# Sequence changes in a minibinder against a DUF1937 domain-containing protein

The target is a bacterial DUF1937 domain-containing protein.

Target sequence: MKIYLACPYSHKDYSVCEYRVDIADKIAGILMKAGHVVFSPLSHSHPISKVLKGVSHLDHNFWLAQDLPILVEWADKMIIVCAPGWTESFGIHIEKVNADEFGIPVEHLYWNKIEEMLKENG

Starting binder: MKYKEIVVKKNGDLYILLVLIDEKFDRIYVQYIRKKNGKKELLDSFISKLEDYANYSIEEIIKIAKEDFLKFLDSQ

Here is the predicted structure of the unmutated complex.
């Protein structure tokens, strides 16, 4: 199944941004091992943002322009990584709006399930 | 607040404006969608700060978005 893996990113504390990327990386890897094809926007954009000049890692317009075509044209479903703070994520809010508009099914992966997945396979 | 407008071209293609005004995030999200032969395509999208429209009512913001959308359609 082709999965778009949405995860909260933006935070005033950069270490929280990096923690969120680490969660996304781990969950994406577990899903890949389960035989899915996974696009994780955070896993894709974060290393690029570290070398890209002139664009803030918090620039939603720039990064969503890369992500949204993949969501609406490629994905079979969107999975939301419901890590702490996910309800306050503008990026996830826009991704949900687009998933609804383009008929992409949305699944919530709640924190208790995330913890189970990380224990079993890390 | 979510506002949606549809314009039908003579050839039967549908062009859809979506405007999302989100006071919680202090953001406006706008997107233009074309529906052609049953297929939707995201043509453009952009995010603005709601504070940049501090002198405008919500109705005025929607009017500006509609005018910009019509200009976009004229270029198609």
């Amino acid at each position: 199944m082709k999965i778009y893996l949405a995860c909260p990113y933006s935070h005033k504390d950069y270490s929280v941004c990096e923690y969120r990327v680490d969660i996304a990386d781990k969950i994406a890897g577990i899903l890949m091992k389960a035989g899915h094809v996974v696009f994780s926007p955070l896993s894709h954009s974060h290393p690029i943002s570290k070398v890209l000049k002139g664009v803030s890692h918090l620039d939603h317009n720039f990064w969503l322009a890369q992500d949204l075509p993949i969501l609406v044209e490629w994905a079979d479903k969107m999975i939301i990584v419901c890590a702490p703070g996910w309800t306050e994520s503008f990026g996830i809010h826009i991704e949900k709006v687009n998933a609804d508009e383009f008929g992409i099914p949305v699944e919530h992966l709640y924190w208790n399930k995330i913890e189970e997945m990380l224990k079993e396979n890390g | 607040m979510k506002y949606k407008e549809i314009v039908v071209k003579k050839n039967g293609d549908l062009y859809i404006l979506l405007v999302l005004i989100d006071e919680k995030f202090d953001r406006i999200y706008v997107q233009y969608i074309r529906k052609k032969n049953g297929k939707k395509e995201l043509l453009d999208s952009f995010i603005s700060k709601l504070e940049d429209y501090a002198n405008y009512s919500i109705e005025e913001i929607i009017k500006i978005a509609k005018e910009d959308f019509l200009k976009f359609l004229d270029s198609q």

Every structure and binding outcome here comes from computational prediction, not measurement.

1. Suppose the starting binder, our initial reference, carries R27I/I47T. Would it bind more poorly? Prediction: Yes, so the reference stands. Binder position 27 touches target F90 either way. T47 adds a hydrogen bond to target N61 but gives up packing against H60 and N61, possibly a poor trade.

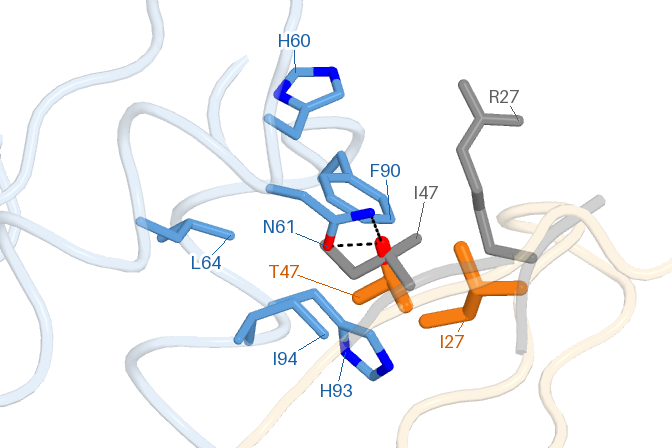
I47T and R27I near target H60, N61 and F90, with old side chains gray, new ones orange and target residues blue. Here and below, any dashes link polar atoms that lie close in one sampled model; only those that persist from model to model count as bonds in the text.

2. Is S45N/F46L worth making? Prediction: Not for binding; no change is expected, and the reference stays. Before and after, binder positions 45 and 46 only graze target L68 and N61, respectively.

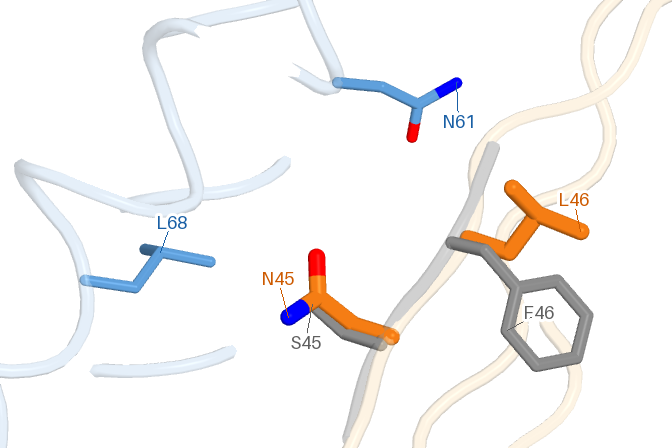
S45N and F46L near target N61 and L68.

3. Is the K4R/F25M/I47N mutant an improvement on the reference? Prediction: No, a step backward. Binder R4 keeps the salt bridge to target E101, N47 keeps isoleucine's contacts, and Y29 gains target L68. However, M25 in the binder's loop loses target H93. That loss, or a polar amide beside target F90, may be the cost.

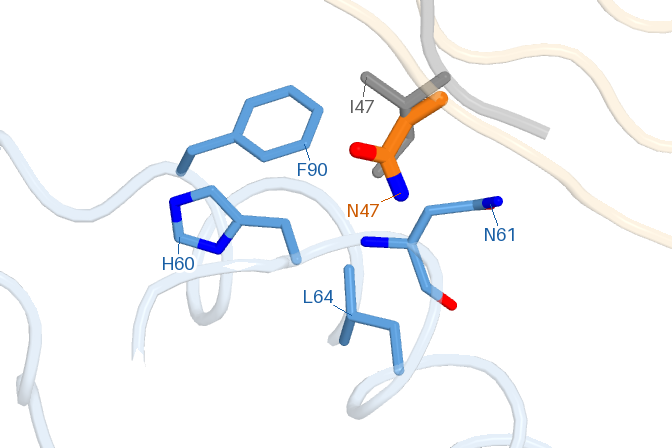
I47N near target H60, N61, L64 and F90.

4. How does affinity respond to Y29R/E41A? Prediction: It falls sharply. In the reference, binder Y29 rests on target I94 and hydrogen-bonds to N98, while binder E41 merely brushes target F102. The mutant cannot be placed reliably, so blaming the lost tyrosine is an inference.

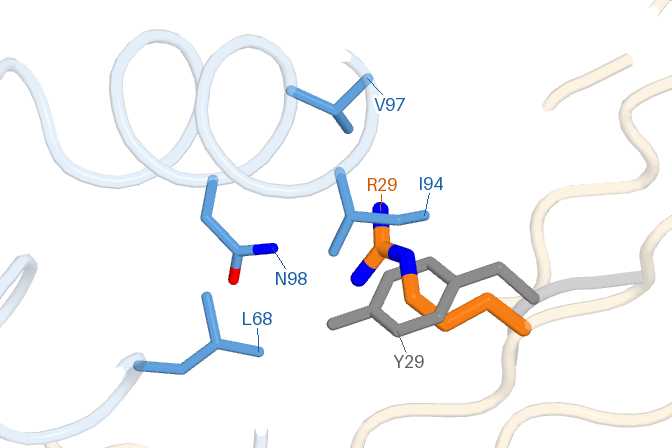
Y29R with target L68, I94, V97 and N98.

5. Would K24N/Y29M make this a poorer binder? Prediction: Yes, a poorer one. Binder N24 cannot keep lysine's salt bridge to target E88. M29 still meets target I94 but has no hydroxyl for N98. Either lost polar link could matter.

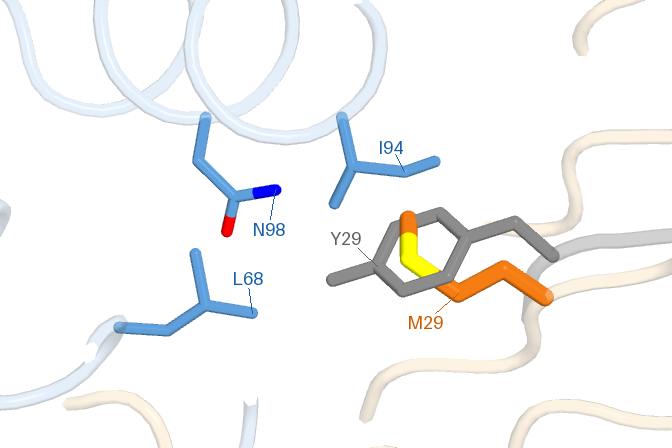
Y29M near target L68, I94 and N98.

6. Would K24R/K40R pay off? Prediction: Probably not; binding is expected to fall. Binder R40 reproduces lysine's contacts with target E101 and F102, but R24 swaps the salt bridge to target E88 for a hydrogen bond to the T87 backbone. Conserving a charge need not conserve its partner.

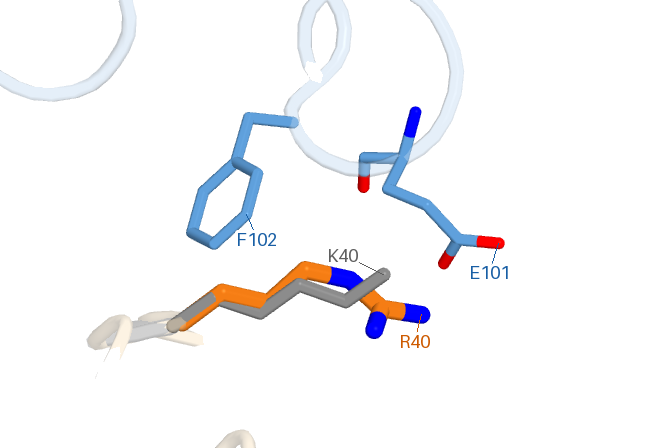
K40R beside target E101 and F102.

7. Does Q31T/I47F improve on the reference? Prediction: No, it is a setback. Binder F47 has the same partners as isoleucine, whereas T31 loses the hydrogen bond to target N98. Threonine is probably too short to stand in for glutamine.

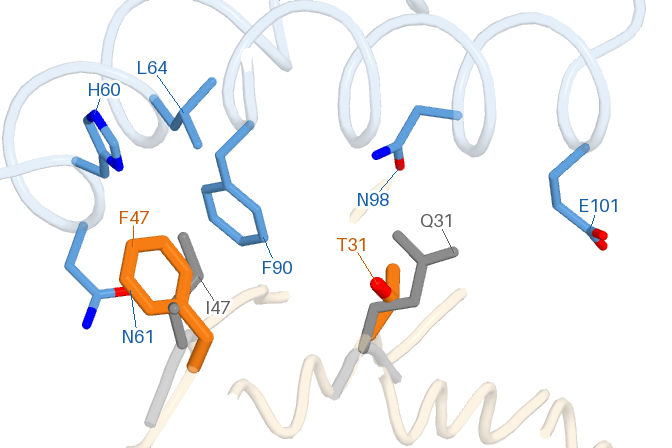
I47F and Q31T near target H60, N61, F90 and N98.

8. What does L18W/L42W do to affinity? Prediction: Affinity drops. Binder W18 engages target V97 and E101, where leucine hardly reached V97. W42 keeps target L68 and adds P69, V72 and a backbone hydrogen bond to E73, but leaves F102. The large rings add contacts, apparently without improving the fit.

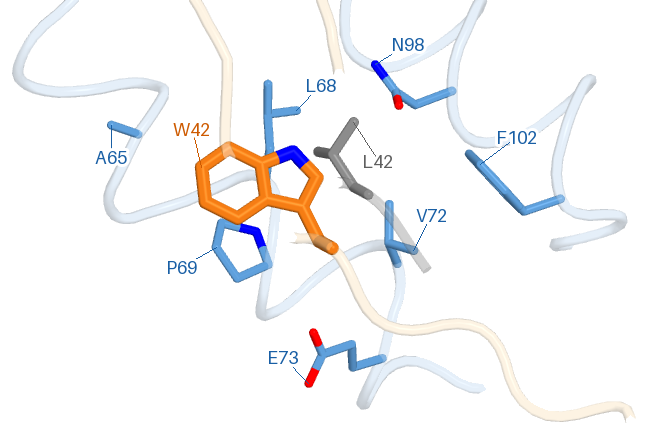
L42W near target L68, P69, V72, E73 and F102.

9. Suppose F25Y/K40R is present. Would binding suffer? Prediction: Yes, it weakens. Both binder positions retain their partners, and Y25 adds a hydrogen bond to the backbone of target T87. The contacts do not explain the decline.

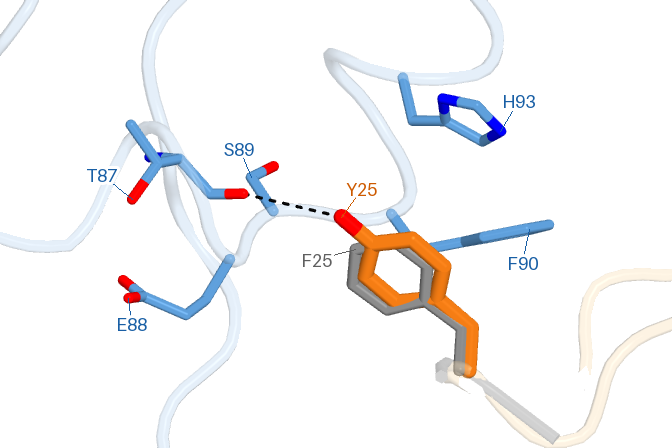
F25Y beside target T87, E88, S89, F90 and H93.

10. Is F25T/S45L worth adopting? Prediction: Probably not; a large loss of binding is expected. Binder F25 covers target E88, S89, F90 and H93, but the smaller threonine reaches only F90, and neighboring binder K24 loses its salt bridge. L45 finds target A65, seemingly too little to compensate.

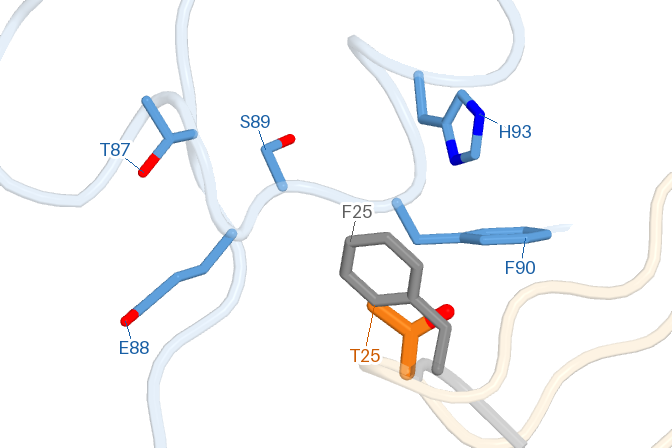
F25T beside target E88, S89, F90 and H93.

11. Is the L20F/I47F mutant better than the reference? Prediction: No, it is far worse. Binder F47 additionally reaches target L64 and I94, while position 20 switches from target H93 to V97. Binder K24 loses its salt bridge, and binder E41 approaches the like-charged target E73. The added bulk may disturb how the surfaces meet.

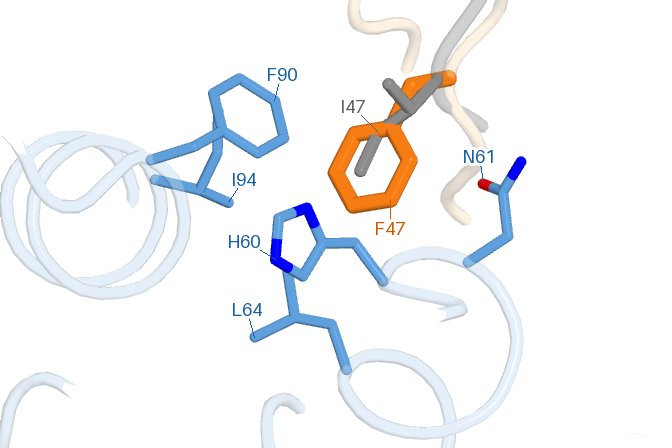
I47F among target H60, N61, L64, F90 and I94.

12. How does affinity change with R27L/E41T? Prediction: It rises, and this mutant becomes the reference. Binder L27 contacts target I94 as well as F90, while position 41 still only skims target F102. Binder L18 and Y29 gain packing, though K4 loses its salt bridge. Leucine plausibly suits this nonpolar patch better than charged arginine, but neither change is tested alone.

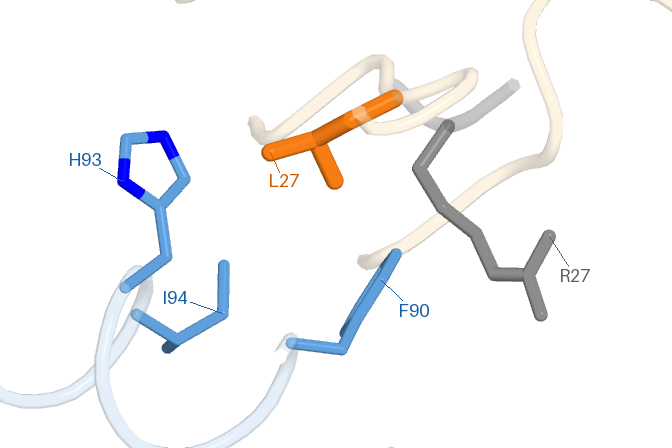
R27L near target F90, H93 and I94.

13. With F25D/I47V, would the binder be poorer? Prediction: Yes, poorer than the new reference. Binder D25 replaces the ring's packing with a hydrogen bond to target H93, while binder D22 loses its own bond to that histidine. V47 retains only the backbone hydrogen bond to target N61. Reduced nonpolar contact may be responsible.

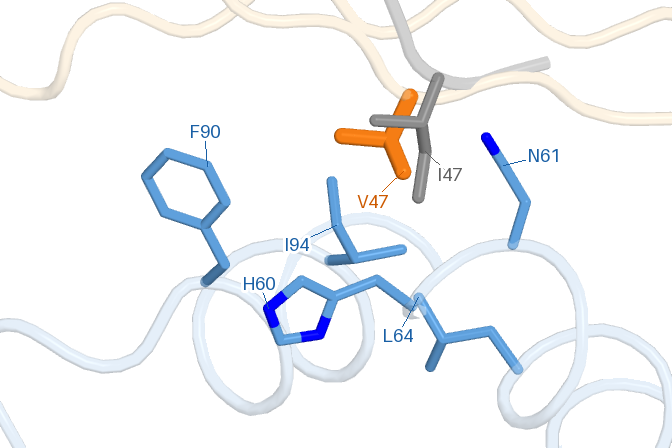
I47V near target H60, N61, F90 and I94.

14. Is D13G/L18N/I47V worthwhile? Prediction: Probably, yes; a gain in binding is expected, and all three changes enter the reference. Binder N18 hydrogen-bonds to target E101, and an amide may suit that carboxylate better than leucine does. Here V47 packs against target N61, F90 and I94, losing only H60. Binder position 13 makes no lasting contact, though glycine could influence the fold.

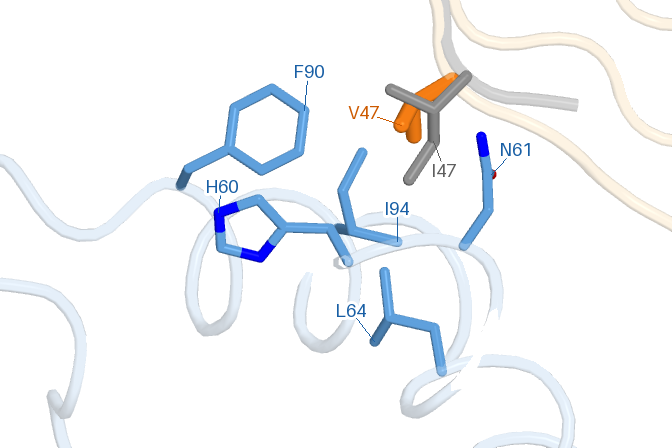
I47V with target H60, N61, L64, F90 and I94.

15. Does F25N/L27M/K40M improve on the reference? Prediction: No, it is a large step backward. Binder N25 keeps only target F90, and M27 trades target I94 for H60. Uncharged M40 still lies against target E101 and F102 but forfeits lysine's salt bridge and hydrogen bond. Any of these losses could contribute.

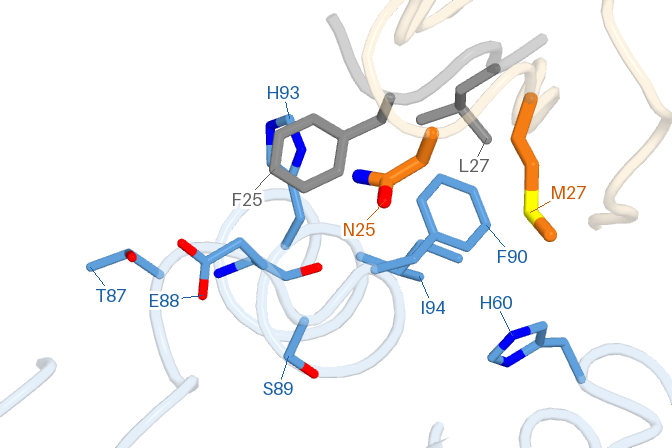
F25N and L27M near target H60, E88, F90, H93 and I94.

16. What happens to affinity with E5R/F25D? Prediction: It increases, making this mutant the reference. Binder position 5, previously without a stable partner, now forms a salt bridge with target E101, while D25 gives up the ring's packing and scarcely reaches target E88. The binder shifts, bringing its M1 onto target F90 and H93 and its Y3 onto target V97. This replacement packing may explain why F25D is tolerated here, although mutant 13 fares worse with it.

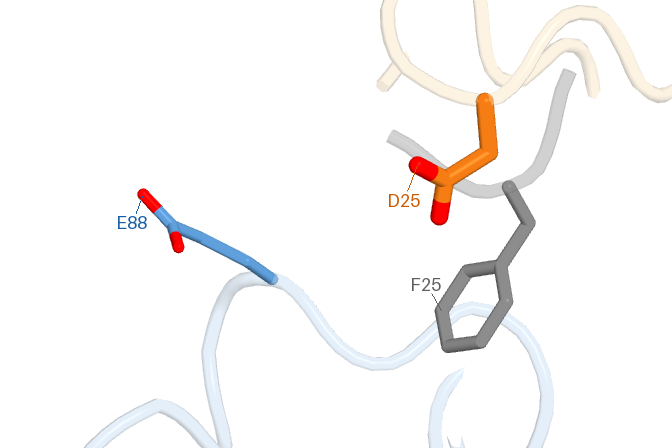
F25D near target E88, with the old binder overlaid on the new pose.

17. Suppose M1F/L27I is added. Would binding weaken? Prediction: Yes, greatly. Binder F1 keeps target H93 but loses F90, which position 27 still touches. The pose moves again: binder Y3 and N18 lose their packing on target V97, and binder I16 leaves target E101. New contacts from binder L42 to target L68 and F102 apparently cannot make up for this.

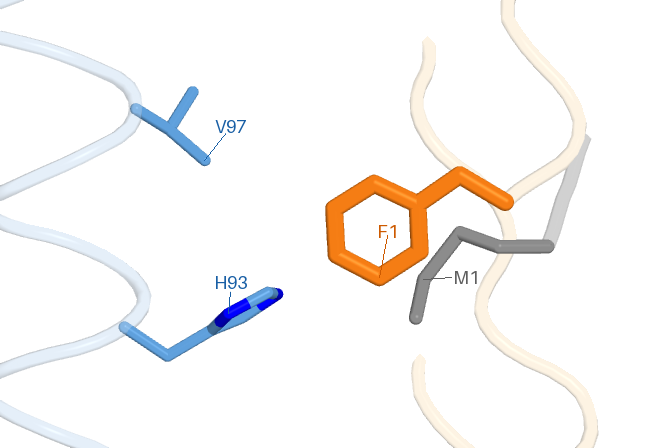
M1F near target H93 and V97, with the old binder overlaid on the new pose.

18. Is M1N/Y29Q/I33S worth making? Prediction: Probably not; binding is expected to fall steeply. In the reference, binder M1, Y29 and I33 together cover target F90, H93, I94, E101 and F102. Smaller or more polar side chains plausibly strip away that packing, but the mutant has no trustworthy pose to confirm it.

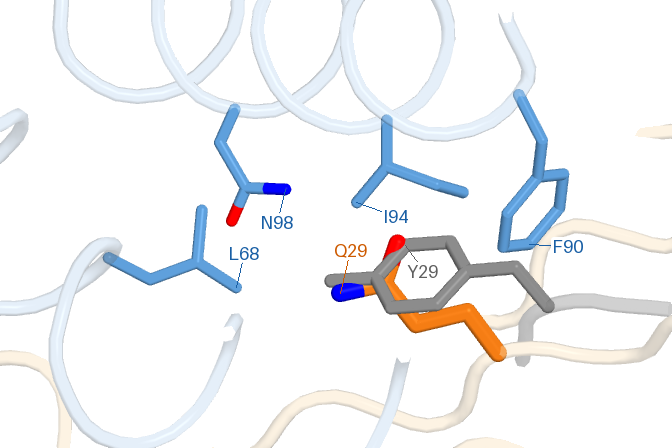
Y29Q with target L68, F90, I94 and N98.

19. Is K10Y/L14E an improvement on the reference? Prediction: No, roughly equal, so it is not carried forward. Neither binder position has a persistent target contact before or after, which fits the neutral result.

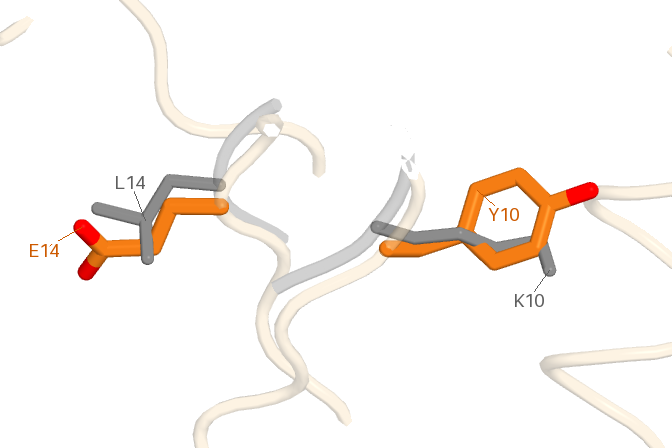
K10Y and L14E, with no target residue near enough to draw.

The best design overall is mutant 16, which carries E5R/D13G/L18N/F25D/R27L/E41T/I47V. It is predicted to bind far better than the starting binder, with a confidently modelled interface.

Final binder: MKYKRIVVKKNGGLYILNVLIDEKDDLIYVQYIRKKNGKKTLLDSFVSKLEDYANYSIEEIIKIAKEDFLKFLDSQ

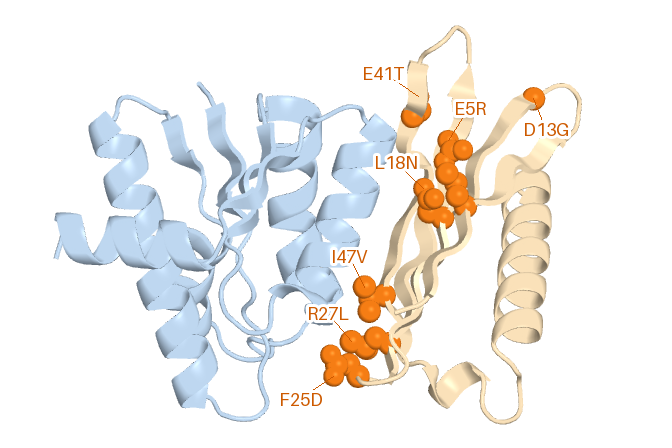
The final complex, with the target pale blue, the binder pale orange and side chains that differ from the start as orange spheres.

What does this target want from a binder? The predictions favor nonpolar cover over the target's helical face at F90, H93, I94 and V97, supplied by binder M1, Y3, L20, L27 and Y29. On one flank, binder I33 covers target E101 and F102. On the other, compact binder V47 meets target H60 and F90 while its backbone bonds to N61.

They also favor matched polar partners: the hydroxyl of binder Y29 and the amide of Q31 for target N98, positive K24 for target E88, and positive R5 and K40 plus the N18 amide for target E101. Binder position 25 depends on context, since every mutant replacing its phenylalanine fares worse except the one whose shifted pose brings M1 onto the same patch.

The predictions argue against replacing binder Y29, shortening Q31, breaking the K24 or K40 salt bridges, or putting bulky aromatics at binder positions 1, 18, 20, 42 and 47. Because every mutant combines changes, these position-by-position preferences remain inferences.